User: A tryptophan in one of this target's loops, right beside a phenylalanine, offers a broad aromatic surface. The protein is a putative auto-transporter adhesin head GIN domain-containing protein from a Cyclobacteriaceae bacterium, possibly just one domain of it.

Target: MRYYKVCLFFGLVFLVSCNKEGAGCFDKAGNVKTVAVEVPTFTQIDVNSNVDVQLLVDGSDKVEIITGENLISGISLNVEDGVLRIDNLNTCFWSIGYTRPLVKIRNANLLKVLQHGYGNIFSTDTLNINSLSLQVEDASGGIDLLINANTIRLVSNALGAITLKGRCANLFASHAWGDGILYAKDLIVGDCSMTQSGSNRMELNVLNELQGSINNFGDVYLFGQKPATISVDLTSQGKIIEQY

Starting 94-residue helical minibinder: GMDELFMKFLERAEEDSEYLREVLKKYPNRLLDEMAGQAVAEMLEKKDEEKLKKFKELLAEIAEKNPDDEEIQRFVFRKTEVFKREVKQYERRQ

Structure prediction before any mutation:
């Protein structure tokens, strides 16, 4: 679906240039294949470049590459110091028939997810996990999780959005910089501590305690019900906006 | 490549703010960031200093022409951050 929109964008916006620049970029990806990859033990992932990642935490640990057969060799998976670094070294992902490669990761001991690329890190099943740290850095790729946890810590320091659905007892949410949105209206949170220093909004659903600060133009939207206590310092123009 | 396509987009966006507004309504910022990132990466690999300079100049001109348009200002901010990111990644590889 994403690549259909890119093709339509070129067709609507860049018709005059659509054939010459893309000659090397129209190389075929080949038939989609699934390749299992053996990697050393890891507890963190660092997702770089144009690659999608699907996360699972149940079952036996496994890492798979799912992409066109001609793109598999361009997917780099390296573990150093317990961190799985994922890179897509293929170019010209804009071509017709080129779907962003997928790395499917099943890991029962996952502690941290870093998004440094332009793809999406997502789950399709609910992740049942005790604690997870999420970080969006440098680029505009997102994190989109169905999750039940005791603790979630997130830092947004770039442009990518974080979408969380499910529940957690404790949320620590920081927009330290940038223009990313936190979409967490469908994450039922017990206690939330947040720092909103970004330029775009946080959407939250907090049952008990909301505390923290708003230090830039980005607002904090509250959904679901009014938190039992709210203790938020407003040091700039951003506001708390109630949507219940 | 994407460097030529995205530069033509920016040139038209600088010339016609209504065109840019229509593009921003139709396409999410993340997609445009991805395209910009690929374009800048290609300029860096080609060592095309003139295109790199013009990329920044066009963004500044777009922002200057549209001081009160929040979505255009957001577009410019985001593409500036993408440019910085691509330069940083390129330098790490050298």
């Amino acid at each position: 679906m994403r690549y259909y929109k890119v093709c339509l964008f070129f067709g609507l916006v860049f018709l005059v240039s659509c054939n010459k620049e893309g000659a090397g970029c129209f190389d075929k990806a080949g038939n989609v294949k699934t390749v299992a990859v053996e990697v050393p033990t890891f507890t963190q992932i660092d997702v770089n470049s144009n690659v999608d990642v699907q996360l699972l935490v149940d079952g036996s640990d496994k890492v798979e590459i799912i992409t066109g057969e001609n793109l598999i060799s361009g997917i780099s998976l390296n573990v150093e110091d317990g961190v799985l670094r994922i890179d897509n070294l293929n170019t010209c992902f804009w071509s017709i028939g080129y779907t962003r490669p997928l790395v499917k990761i099943r890991n029962a001991n996952l502690l941290k997810v870093l998004q440094h690329g332009y793809g999406n890190i997502f789950s399709t099943d609910t992740l049942n996990i005790n604690s997870l740290s999420l970080q969006v850095e440098d680029a505009s790729g997102g994190i989109d999780l169905l999750i039940n946890a005791n603790t979630i810590r997130l830092v947004s320091n770039a442009l990518g959005a974080i979408t969380l659905k499910g529940r957690c007892a404790n949320l620590f949410a920081s927009h330290a910089w940038g223009d990313g949105i936190l979409y967490a209206k469908d994450l039922i949170v017990g206690d939330c501590s947040m720092t909103q220093s970004g330029s775009n909004r946080m959407e939250l659903n907090v049952l008990n305690e909301l505390q923290g600060s708003i230090n830039n133009f980005g607002d904090v939207y509250l959904f679901g019900q009014k938190p039992a206590t709210i203790s938020v310092d407003l040091t700039s123009q951003g506001k708390i906006i109630e949507q219940y | 490549g994407m460097d030529e396509l995205f530069m033509k987009f920016l040139e038209r966006a600088e010339e016609d703010s209504e065109y840019l507004r229509e593009v921003l309504k139709k396409y999410p910022n993340r997609l445009l960031d991805e395209m910009a990132g690929q374009a800048v990466a290609e300029m860096l690999e080609k060592k095309d200093e003139e295109k790199l300079k013009k990329f920044k100049e066009l963004l500044a001109e777009i922002a200057e022409k549209n001081p009160d348009d929040e979505e255009i200002q957001r577009f410019v901010f985001r593409k500036t951050e993408v440019f910085k990111r691509e330069v940083k990644q390129y330098e790490r590889r050298q």

How should I read the results?

Advisor: Structures and binding effects alike are computed, not measured, and may be mistaken. Each trial mutates the binder and is compared with the parent, the best design up to that point.

User: What happens with M2S, V23S, Y27A and R78I?

Advisor: Met2 rests on the target's Trp94, Val23 and Tyr27 on its Phe9, and Arg78 forms a salt bridge with its Asp179. Computed binding goes down sharply, and no reliable pose emerges. Shrinking three side chains while removing a charge pair probably costs too much.

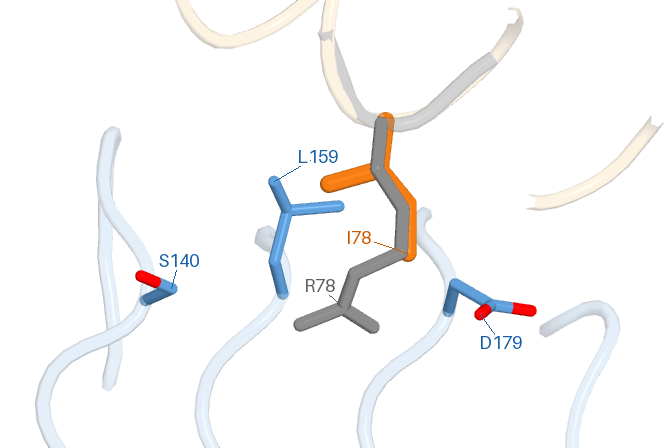
R78I overlaid on the parent's pose near Ser140, Leu159 and Asp179, with the old side chain gray, the new one orange and target residues blue. Dashes in these pictures mark polar contacts in a single prediction; the text counts only contacts that most of the models share.

User: And F9L, Y19L, Y27V and Q38E?

Advisor: The binder's Phe9 and Tyr27 touch the target's Phe9, Tyr19 meets its Val13, and Gln38 lies against its Phe93 and Trp94. The variant is expected to be a weaker binder, with uncertain placement. Losing rings and putting a charge beside aromatics could both contribute.

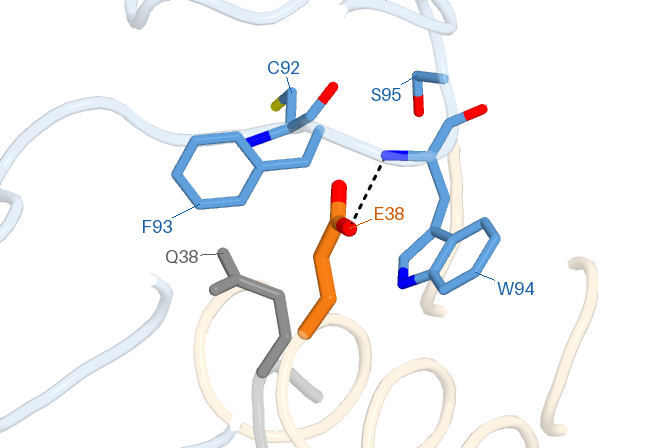
Q38E near the target's Phe93 and Trp94.

User: What about M35T with K88E?

Advisor: Met35 in helix 3 contacts the target's Phe9 and Phe10, while Lys88 in helix 5 pairs with its Asp138. This comes out behind in the prediction, without a dependable pose. Threonine may fall short of the rings, and glutamate may repel the aspartate.

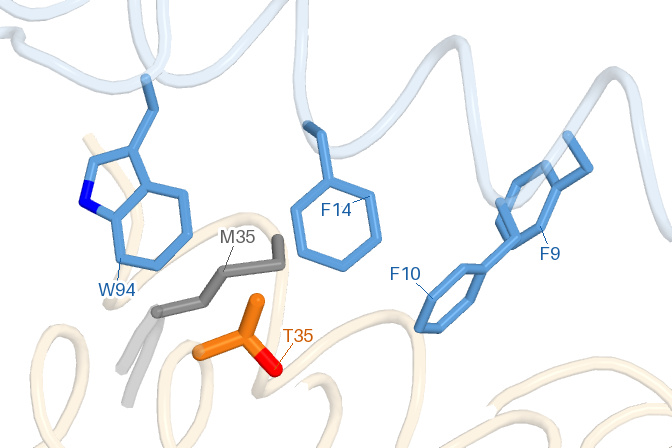
M35T near the target's Phe9, Phe10 and Phe14.

User: How does D33E fare?

Advisor: Asp33 in helix 3 hydrogen-bonds to the target's Ser140. The mutation is predicted to improve binding greatly and is carried forward. Glu33 keeps that bond, and the binder's Arg85 gains one to the same serine. An extra methylene may let the carboxylate sit more comfortably.

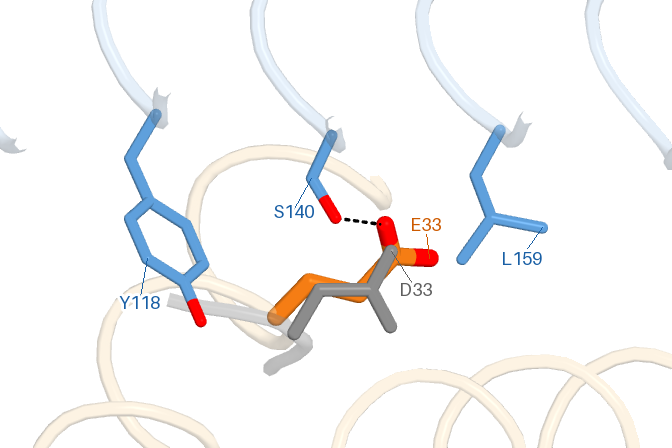
D33E near the target's Tyr118, Ser140 and Leu159.

User: What do G1M, Y27V, R30Q and K88I do?

Advisor: Gly1 has no lasting contact. Tyr27 touches the target's Leu8 and Phe9, Arg30 bonds to its Tyr118 backbone, and Lys88 pairs with its Asp138. The set is expected to reduce affinity substantially, and its placement is unresolved. Lost packing or the lost salt bridge could be responsible.

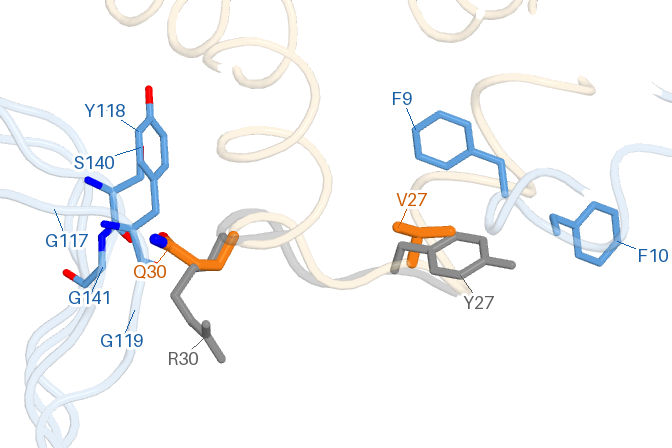
R30Q and Y27V overlaid on the parent's pose near the target's Phe9, Tyr118 and Ser140.

User: And K46E alone?

Advisor: Lys46 in helix 3 makes no consistent contact with the target. Computed binding goes down. Glu46 makes none either, so the contacts offer no explanation.

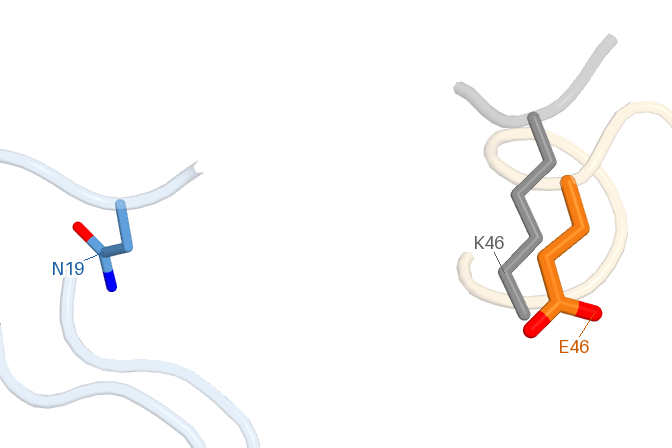
K46E with the target's Asn19.

User: What does Y19F do?

Advisor: Tyr19 in helix 2 leans on the target's Leu12 in this parent. The mutation is predicted to impair binding. Phe19 loses that contact and the binder shifts, so the hydroxyl may help position the ring.

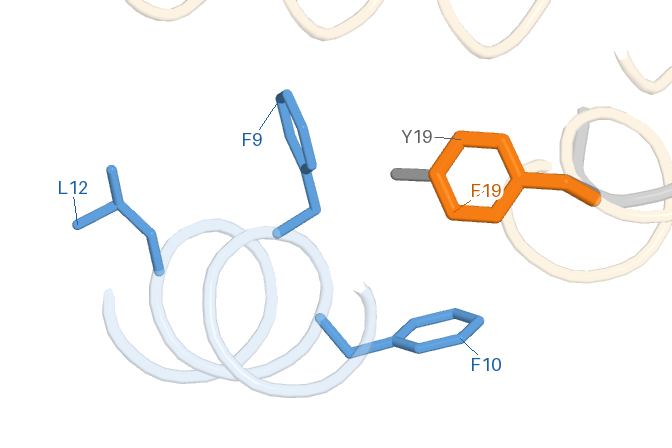
Y19F near the target's Phe9, Phe10 and Leu12.

User: How about R12Q, E81M, R85Y and E86Q?

Advisor: Arg12 has no regular partner. In helix 5, Glu81 touches the target's Trp177, Arg85 bonds to its Tyr118, Ser140 and Asp138 backbone, and Glu86 also bonds to Tyr118. The variant comes out behind in the prediction. The pose moves, Met81 and Tyr85 meet the target's Leu159, and Gln86 merely touches Tyr118. The new packing seemingly fails to repay the lost hydrogen bonds.

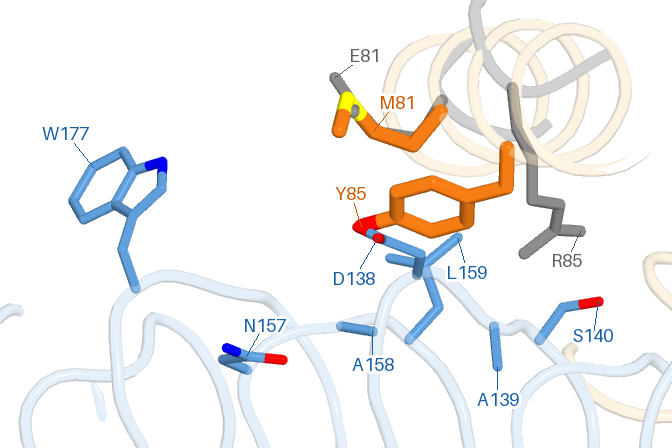
R85Y and E81M near the target's Asp138, Leu159 and Trp177.

User: What follows from F6R, K8V, R74L and R85K?

Advisor: Phe6 and Lys8 lack steady partners, Arg74 pairs with the target's Asp179, and Arg85 makes the bonds just described. This is expected to be a much weaker binder, and no trustworthy pose results. Leucine cannot form a salt bridge and lysine offers fewer bonding directions, though neither is tested separately.

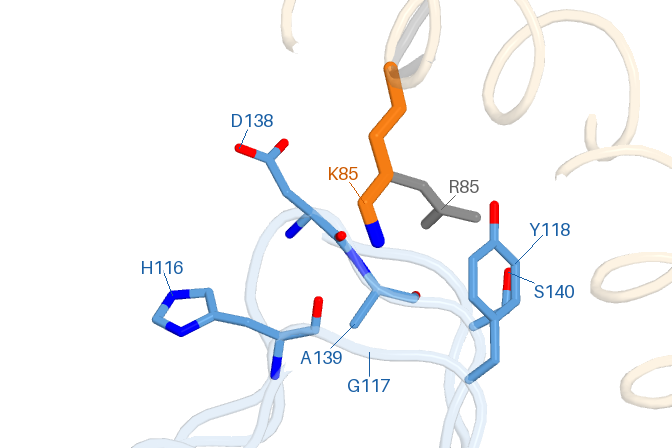
R85K overlaid on the parent's pose near the target's Tyr118, Asp138 and Ser140.

User: And K46E together with K88R?

Advisor: Lys46 has no steady contact, and Lys88 pairs with the target's Asp138. The combination is expected to enhance affinity and becomes the parent. Arg88 keeps the salt bridge, the binder's Arg74 reaches the target's Ser199 backbone, and Arg85 trades its bonds to Tyr118 and Ser140 for the target's His116 backbone. Since K46E alone falls behind, K88R is the likely source, perhaps because its guanidinium group fits the carboxylate better.

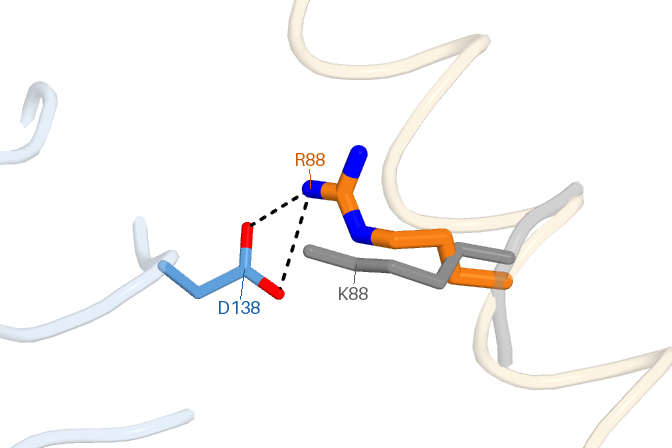
K88R with the target's Asp138.

User: What happens with F77L?

Advisor: Phe77 in helix 5 lies against the target's Trp177 and Asp179. Computed binding goes down steeply. Leu77 retains only the aspartate contact, and the binder's Arg74 loses its backbone bond. Reaching the tryptophan probably takes a broad, flat ring.

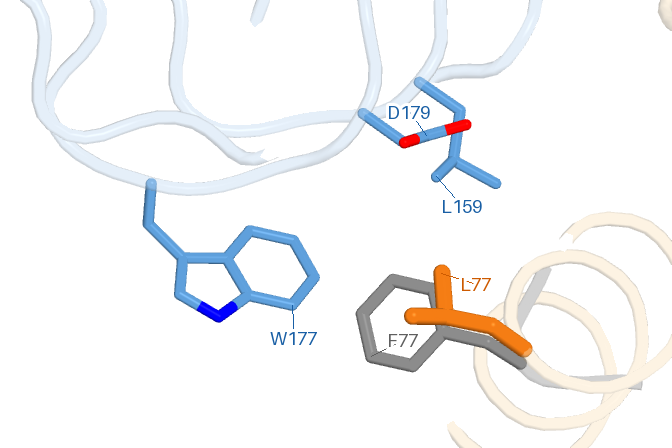
F77L near the target's Leu159, Trp177 and Asp179.

User: And E34Y?

Advisor: Glu34 in helix 3 touches the target's Trp94 and Tyr118 and pairs with its Arg100. The mutation is predicted to impair binding severely. Tyr34 bonds to the backbone of the target's Phe93 and Trp94, but the salt bridge disappears and the binder shifts. Charge appears to matter more here than added aromatic contact.

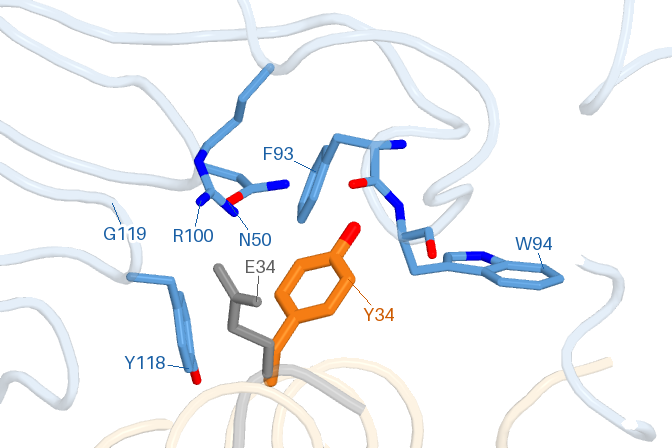
E34Y near the target's Phe93, Trp94, Arg100 and Tyr118.

User: What about Y27V, R30G, L31E and E81R?

Advisor: Tyr27 meets the target's Phe9, Arg30 bonds to its Tyr118 backbone, Leu31 grazes its Met1, and Glu81 touches its Trp177. The variant comes out far behind in the prediction, with no credible pose. Glycine may loosen helix 3, but any of the mutations could contribute.

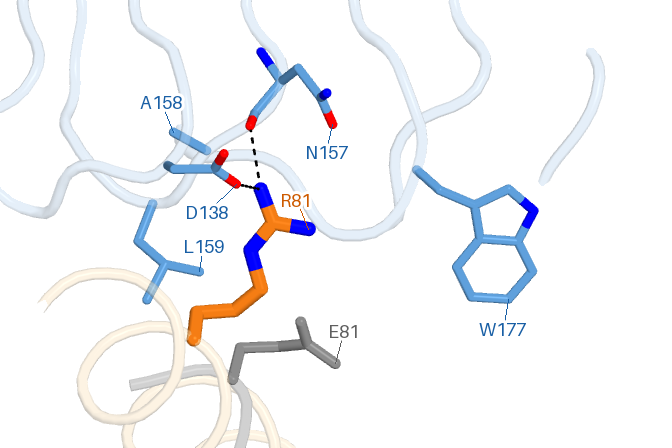
E81R near the target's Asp138, Leu159 and Trp177.

User: How do E81I and R88A fare?

Advisor: Glu81 rests on the target's Trp177, and Arg88 pairs with its Asp138. They are expected to reduce affinity considerably. Ile81 adds contact with the target's Leu159, but Ala88 loses touch and the pose changes. The missing salt bridge is a plausible cause, though it is not isolated.

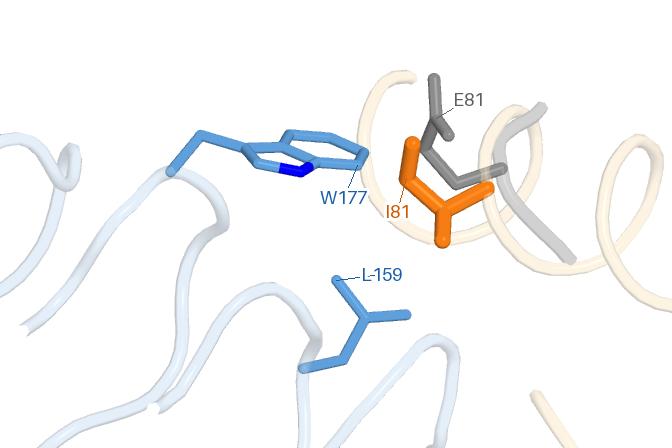
E81I near the target's Leu159 and Trp177.

User: And Y19F, R30Q, K54E and E71L?

Advisor: Tyr19 only brushes the target's Phe9, Phe10 and Val13. Arg30 bonds to its Tyr118 backbone but sits near its like-charged Arg100, while Lys54 and Glu71 have no steady partners. Computed binding goes up, and all four are kept.

Phe19 now meets the target's Phe14, helix 1 gains contact with its Val16, and Gln30 bonds to its Asn120 and the backbone of Tyr118 and Gly119. Glu54 and Leu71 remain unengaged. Relieving repulsion may help, but no single mutation can take credit: Y19F and R30Q each appear in earlier variants that fall behind.

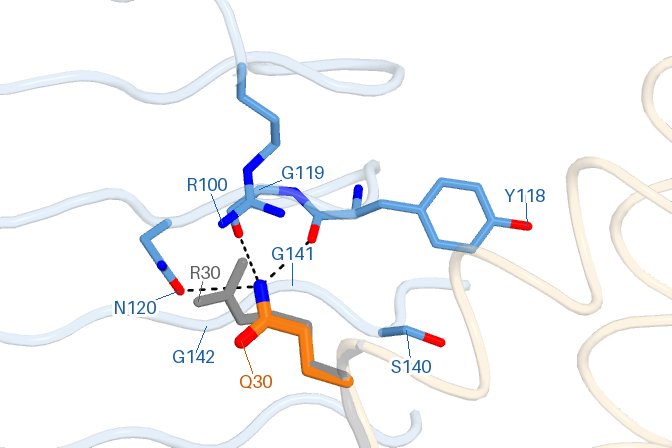
R30Q near the target's Arg100, Tyr118, Gly119 and Asn120.

User: What do L5M and V82M do?

Advisor: Leu5 in helix 1 nestles among the target's Phe10, Phe14, Val16 and Cys18. Val82 skims its Tyr118, Ser140 and Leu159. The pair is expected to be a far weaker binder, and its position is uncertain. Longer side chains may crowd either spot.

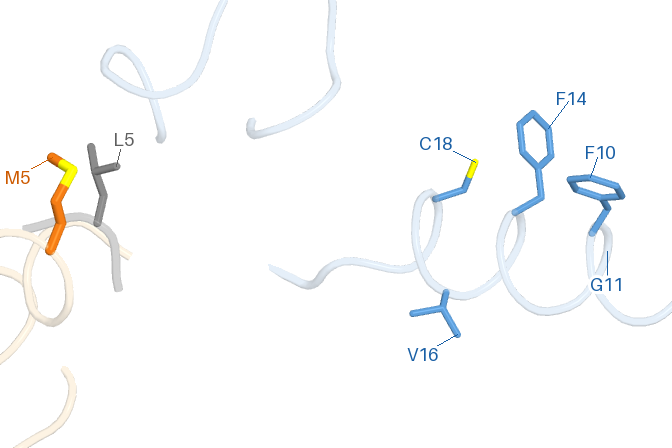
L5M near the target's Phe10, Phe14, Val16 and Cys18.

User: Which design is best overall?

Advisor: The one carrying Y19F, R30Q, D33E, K46E, K54E, E71L and K88R. It is expected to be a much stronger binder than the start, and its interface is modelled with confidence.

Final sequence: GMDELFMKFLERAEEDSEFLREVLKKYPNQLLEEMAGQAVAEMLEEKDEEKLKEFKELLAEIAEKNPDDELIQRFVFRKTEVFKREVRQYERRQ

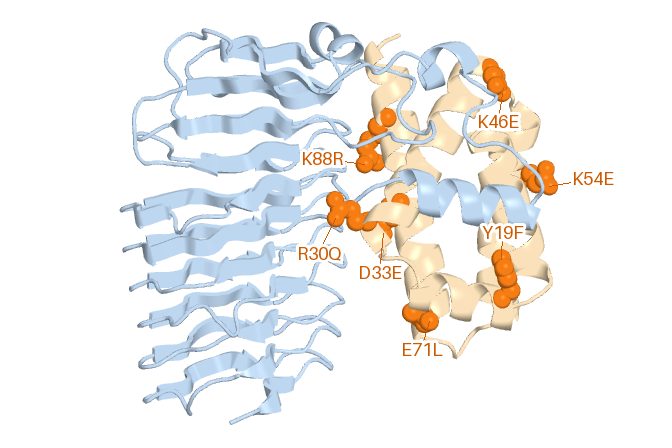
The final complex, with the target pale blue, the binder pale orange and the mutated side chains as orange spheres.

User: What does this target want from a binder?

Advisor: The predictions favor arginines at binder positions 74, 78, 85 and 88, facing the target's Asp179 and Asp138, though mutations there are tested only in combinations. Single mutations give clearer support to glutamate at 33 for the target's Ser140, glutamate at 34 for its Arg100, and an aromatic ring at 77 for its Trp177.

More tentatively, they favor neutral, polar Gln30 beside the target's Asn120, and Leu5, Phe9, Phe19, Tyr27 and Met35 covering its hydrophobic N-terminal helix, with Met2 and Gln38 against its Trp94. They argue against shrinking those hydrophobic side chains or trading salt bridges and hydrogen bonds for extra packing.